The starting design was a 125-residue nanobody that sat with all three CDR loops against a YhcH/YjgK/YiaL family protein from Vibrio. Nothing here was measured: both the structures and the effects on binding are computational predictions.

Target: MFFGNVERLEWSSILPKHFIEYIKQAQHIAESNENGRYDIDGDKVFCVIMTPETEPREERKTEIHRDYLDIQLILEGEETFGYSIETPQALLDKPEYTNDVLLFNEVGNESFISLRRGDFIIFYPGESHRPQCATKEPMMVRKLVVKVHRDLI

Starting nanobody: QVQLQESGGGLVQAGGSLRLSCTTSGFISRFMTISWFRQAPGEEREFVGAINIQINFTYYADSVKGRFTISRDNAKNTFYLQMNSLKTEDTAVYYCAAVKVIYFEAVDPDYVDYWGQGTQVTVSS

A model of the two together, with the target as the first chain:
Amino acid sequence: MFFGNVERLEWSSILPKHFIEYIKQAQHIAESNENGRYDIDGDKVFCVIMTPETEPREERKTEIHRDYLDIQLILEGEETFGYSIETPQALLDKPEYTNDVLLFNEVGNESFISLRRGDFIIFYPGESHRPQCATKEPMMVRKLVVKVHRDLI
Amino acid sequence: QVQLQESGGGLVQAGGSLRLSCTTSGFISRFMTISWFRQAPGEEREFVGAINIQINFTYYADSVKGRFTISRDNAKNTFYLQMNSLKTEDTAVYYCAAVKVIYFEAVDPDYVDYWGQGTQVTVSS
């Protein structure tokens, strides 16, 4: 997991340069386009722009991905994410994930982080995260998610 | 909480058309997808088609591609399943469903968060 801000990319220099380029390309796409899916490098790298409503964390499930990394960037509003490094090995070893997603209710030692406009967070394959949590009251959040295939990590 | 109410089911002759409606209430913007499923007697619920409401992307099961079309009317909080060129094998109870999670395709009924009550479609020969 990595947490950064697009106005402070000098503090994200440990990230691969191509992750920074994906973030910049996705921001440019979001400035001129409606919500939707946009390819950056075929099906290996793509961006999804959306405006969901957050809800109380008690109503959200945690999730993991196997084949893709998430770069989540807040464009408007606020979103809180649950996260944990304590994903059970049995879940990591499951033979199939429907649409590259496995959902579950509980994870040990979960922490929460609130993201605002310009904040981004990266979840690696196998890292558990609970998205769309309300920080305070439910609200609309506009965000982009860059999906990066594990072969390009 | 979201509520889903299907309507528009009925009896139709093979080759005919029917439009189902799914009227939504509550916090639909918290969901990624509105899906249609169907269940014939003695069978499991099977995926028919869906719209990812966050990106306005529609997708369909192979058995209905080219015959069925999903649309929405935001002013009425309603989603439609337009069914054309109906076949007797399309006879089933049709369910509207809401799904919170999914970046791609929501074809698995186990990931459905809320189900409608269903509406019967009967296609006679």

Numbering runs sequentially along each chain, without an antibody scheme. In CDR1, S29 paired its backbone with target E53, while R30 formed salt bridges to target E53 and E55. CDR2 rested near target G36 and P52. CDR3 stretched from target E55, which its K100 engaged, to the target segment from T98 to L103.

The first variant was I55→F/Y103→K/Y111→R. I55 had rested on target G36 and Y103 on target M50 and V145, while Y111 lay against target T98 and L103 and hydrogen-bonded to the backbone of target V101. It ranked far lower than the start, which remained the working design. No reliable pose emerged. Trading two aromatic rings for charges while enlarging a third side chain may have been too disruptive, but no single swap could be blamed.

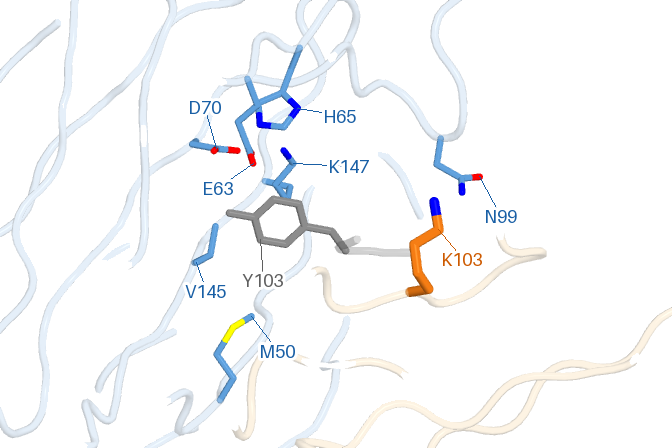
Y103→K laid onto the earlier pose near target M50, N99 and V145, with the old side chain gray, the new one orange and target residues blue. In every panel, a dashed line is a polar contact in that particular model; only those that persist from model to model count as bonds in the text.

In V101→Y/Y103→H, the binder's valine had touched target L103, and its tyrosine target M50 and V145. The pair ranked higher and became the working design. Y101 kept the leucine contact, while H103 lay against target D100 and V101 and hydrogen-bonded to the backbone of target N99. A closer hold on that loop may have helped, though the swaps were not separated.

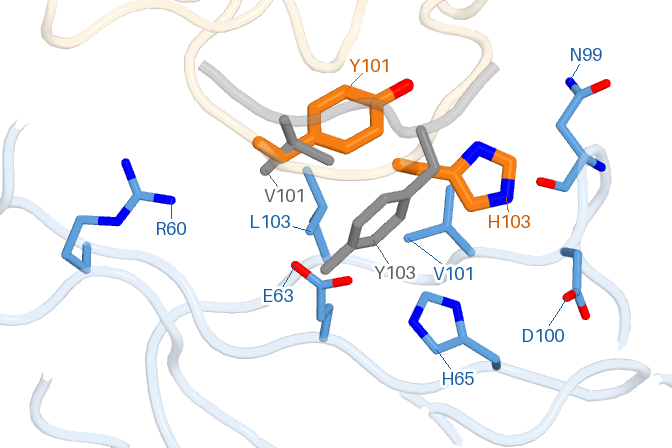
V101→Y/Y103→H beside target N99, D100, V101 and L103.

F104→Y added a hydroxyl to a CDR3 ring that now rested on target F46. This variant ranked lower. The tyrosine only grazed target N99, suggesting that its polar tip fitted poorly against the hydrophobic phenylalanine.

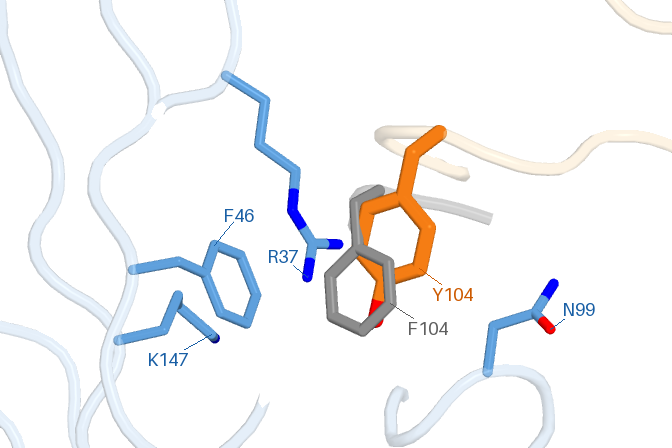
F104→Y with target R37, F46 and N99.

Next came S29→Y/K100→R/Y101→W. S29 had hydrogen-bonded to target E53 and touched target M140, K100 had paired with target E55, and Y101 had leaned on target L103. The combination ranked lower. R100 preserved the salt bridge and W101 added contact with target E63, but Y29 kept only the methionine contact. The lost hydrogen bonds were one plausible cost.

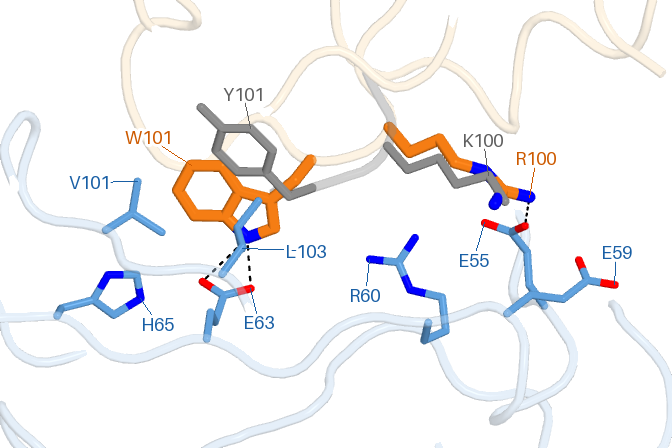
K100→R/Y101→W near target E55, E63 and L103.

D113→N removed a negative charge from a CDR3 residue with no persistent target contact. The ranking fell sharply. The asparagine had no lasting partner on the target either, so the contacts did not explain the drop. The aspartate may have supported the loop's shape or its electrostatics.

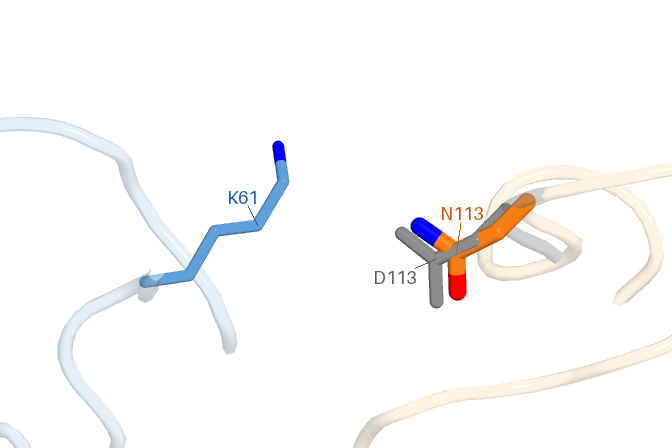
D113→N with target K61.

M32→E/Y111→R put charges where the CDR1 methionine had met target M50 and the CDR3 tyrosine target L103. Together they ranked much lower. R111 hydrogen-bonded to target T98, and binder H103 gained a bond to target E63, but E32 held nothing consistently. A carboxylate was probably a poor replacement in a nonpolar contact between methionines.

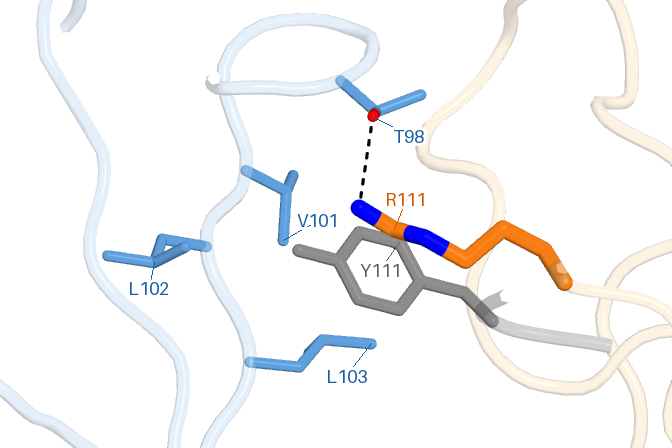
Y111→R alongside target T98, V101 and L103.

Q54→N/Y101→R/H103→F altered residues that had touched, respectively, target P52, target L103 and the target loop from N99 to V101. This ranked far below the working design. The pose shifted, with N54 hydrogen-bonding to target N35 and T51, R101 reaching target E55 and R60, and F103 meeting target M50, Q132 and K143. Binder S29 and R30 meanwhile lost contacts with target E53, so the new interactions seemed to come at CDR1's expense.

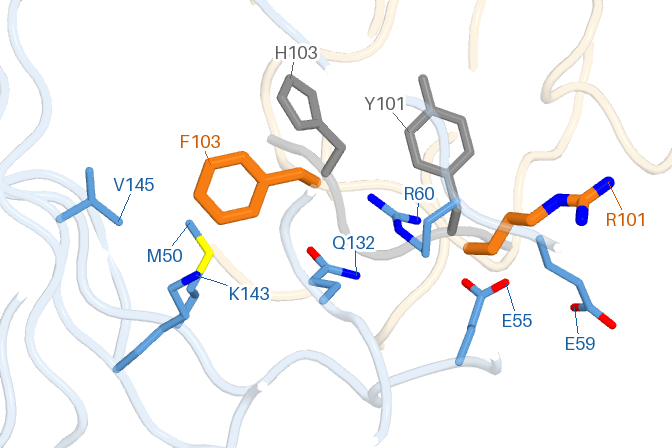
Y101→R/H103→F near target M50, E55, R60 and Q132, with the old binder laid onto the new pose.

R30→N shortened and neutralized the CDR1 arginine, which had lain along target E53 and E55 and formed a salt bridge with the former. It ranked far lower. Asparagine still touched both glutamates and hydrogen-bonded to target E55 and Q132, but neutral bonds apparently could not replace a positive charge on this acidic patch.

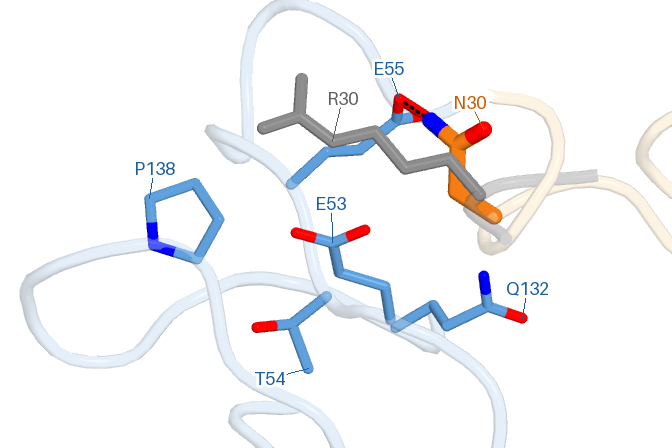
R30→N among target E53, E55 and Q132.

Y111→R was then tried alone, replacing the ring that rested on target L103. It ranked higher and was carried forward. The arginine lay along target T98 and L103 and hydrogen-bonded to the backbone of target V101, its long stem and polar tip probably suiting this mixed surface. That pointed to M32→E as the likely liability in the earlier pairing.

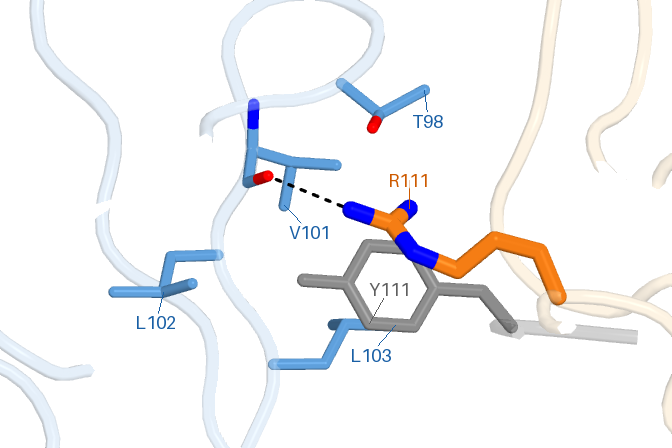
Y111→R against target T98, V101, L102 and L103.

K100→Y replaced a lysine that formed a salt bridge with target E55 and bonded to the backbone of target E59, though it sat near the like-charged target R60. The variant ranked much lower. Tyrosine found no stable contact, and the nanobody adopted a different pose. The lysine's interactions seemed to outweigh any repulsion.

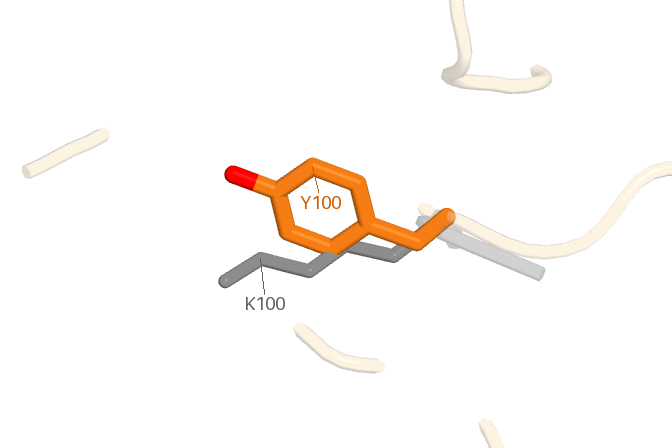
K100→Y with the old binder laid onto the new pose and no target residue close enough to draw.

Before Q54→N/Y101→N/E105→R, Q54 touched target M50 and P52, and E105 target N99. Y101 by now lay against target R60, K61 and L103, hydrogen-bonding to that lysine's backbone. The triple swap fell far down the ranking. It could not be placed on the target with confidence, leaving no contacts to explain the loss.

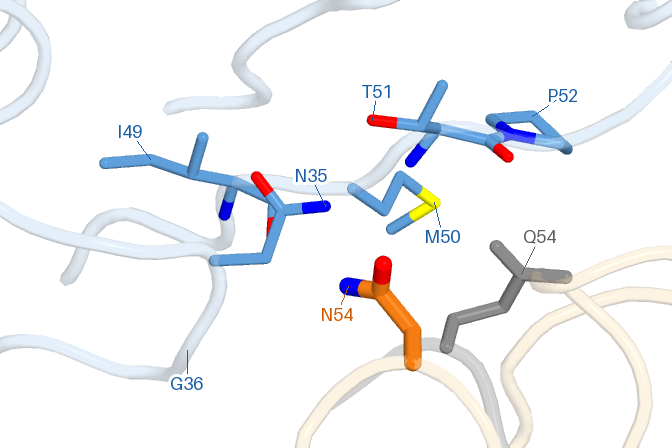
Q54→N laid onto the earlier pose near target M50, T51 and P52.

R111→M exchanged the arginine lying along target T98 and L103, and bonded to the backbone of target V101, for an uncharged chain. Methionine ranked far lower. It nestled against target V101 and L103 without the hydrogen bond, and binder F104 lost contact with target R37. Both arginine and tyrosine can donate a hydrogen bond, so this position seemed to need more than nonpolar bulk.

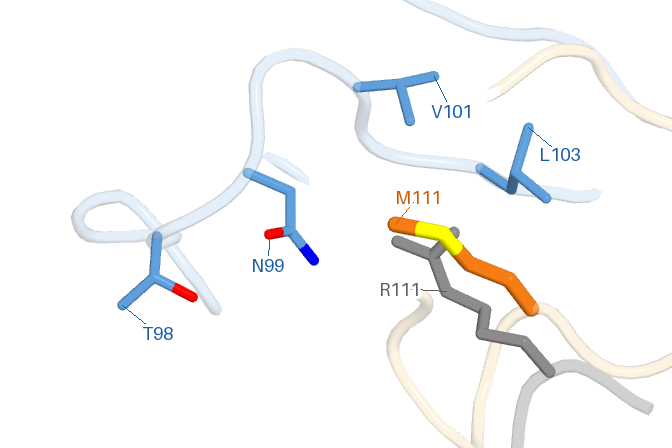
R111→M beside target T98, V101 and L103.

Y101→P/F104→Q replaced two CDR3 rings, the first on target R60, K61 and L103, the second on target R37 and V48. The result ranked much lower. The pose changed, and both new residues merely brushed the target. Lost aromatic surface, proline's constraint on the backbone, or both could have been responsible.

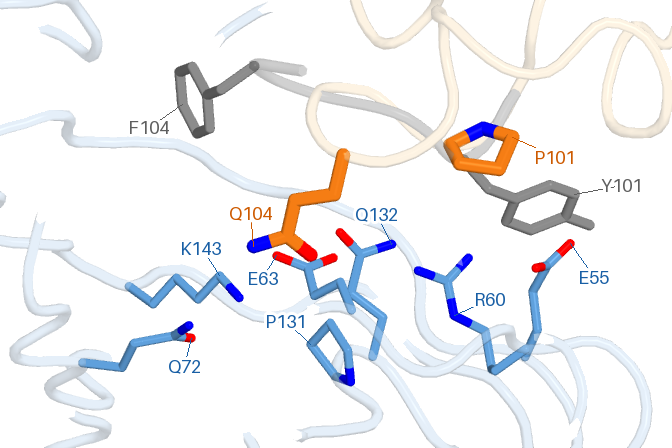
Y101→P/F104→Q near target E55, R60, E63 and Q132, with the old binder laid onto the new pose.

Y101→D changed only the tyrosine spanning target R60, K61 and L103. This ranked far lower as well. Aspartate retained just the leucine contact, and binder R30 lost its backbone bond with target Q132, although binder S29 gained a bond to target E53. Despite the basic residues nearby, a short carboxylate probably sat poorly beside the leucine and target E63.

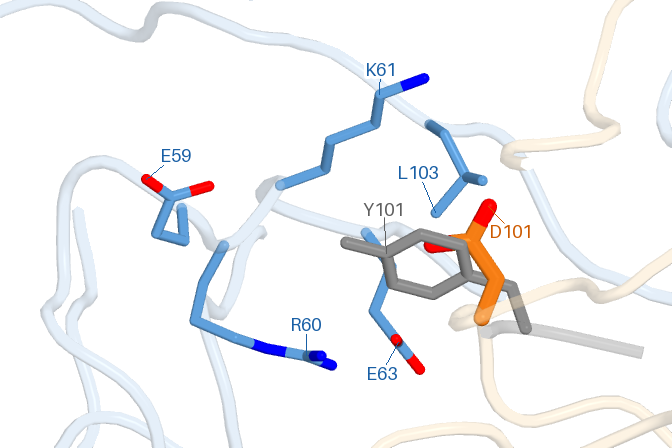
Y101→D among target R60, K61, E63 and L103.

In F27→Y/Y101→V/H103→Y, F27 of CDR1 had only skimmed target E53 and H103 target M50, whereas Y101 held target R60, K61 and L103. The variant ranked higher and took over as the working design. Y27 remained peripheral, binder V101 touched target L103, and Y103 settled on target N99. Binder I102 and E105 gained hydrogen bonds to that asparagine, and R111 one to target T98. This network plausibly outweighed the lost tyrosine contacts, though no one swap could be credited.

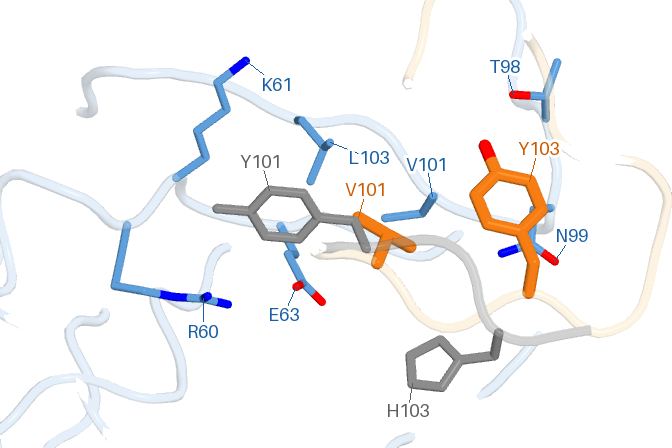
Y101→V/H103→Y with target R60, K61, N99 and L103.

R30→K kept the charge of an arginine that touched target E53, E55 and P138, with a salt bridge to the first. Lysine ranked lower. It retained contact with target E55 and a backbone bond with target Q132 but lost the bridge, suggesting that arginine's reach and broad tip mattered alongside charge.

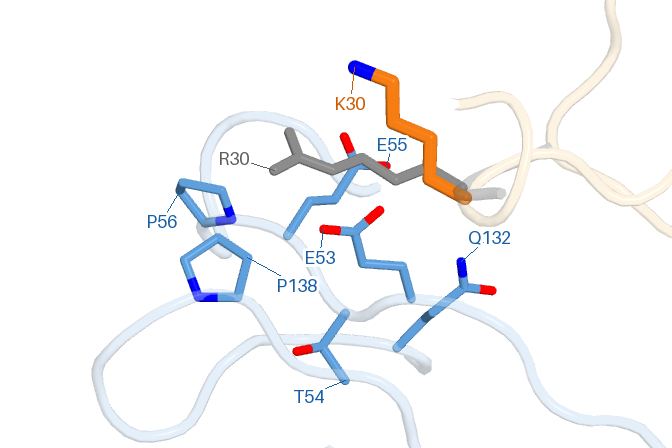
R30→K near target E53, E55, Q132 and P138.

The best design overall was the one produced by F27→Y/Y101→V/H103→Y, and it ranked far higher than the start, with a confidently predicted interface. Because binder positions 101 and 103 had returned to their starting residues, the net change was just F27→Y/Y111→R.

Final nanobody: QVQLQESGGGLVQAGGSLRLSCTTSGYISRFMTISWFRQAPGEEREFVGAINIQINFTYYADSVKGRFTISRDNAKNTFYLQMNSLKTEDTAVYYCAAVKVIYFEAVDPDRVDYWGQGTQVTVSS

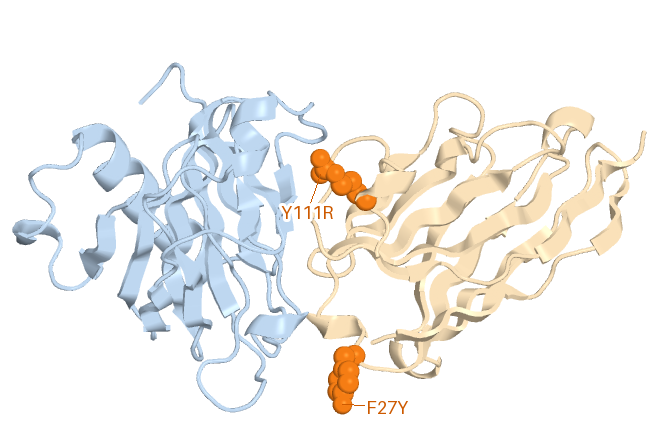
The final complex, with the target pale blue, the binder pale orange and side chains that differ from the start as orange spheres.

The predictions favored a binder that held two regions of this target. At the acidic patch of target E53 and E55, they preferred arginine at binder position 30 and lysine at 100, with S29 supplying backbone pairing. Along target T98 to L103, they preferred a long hydrogen-bond donor at binder position 111, arginine above the others tried, with neighboring CDR3 residues bonding to target N99. Elsewhere on the binder, the better designs carried methionine at 32, phenylalanine at 104 and valine or tyrosine at 101 for nonpolar contact, and kept D113 despite its lack of a steady target partner. The changes to avoid, by these predictions, were acids at 32 or 101, loss of charge at 30, 100 or 113, a polar tip at 104, and a purely nonpolar chain at 111.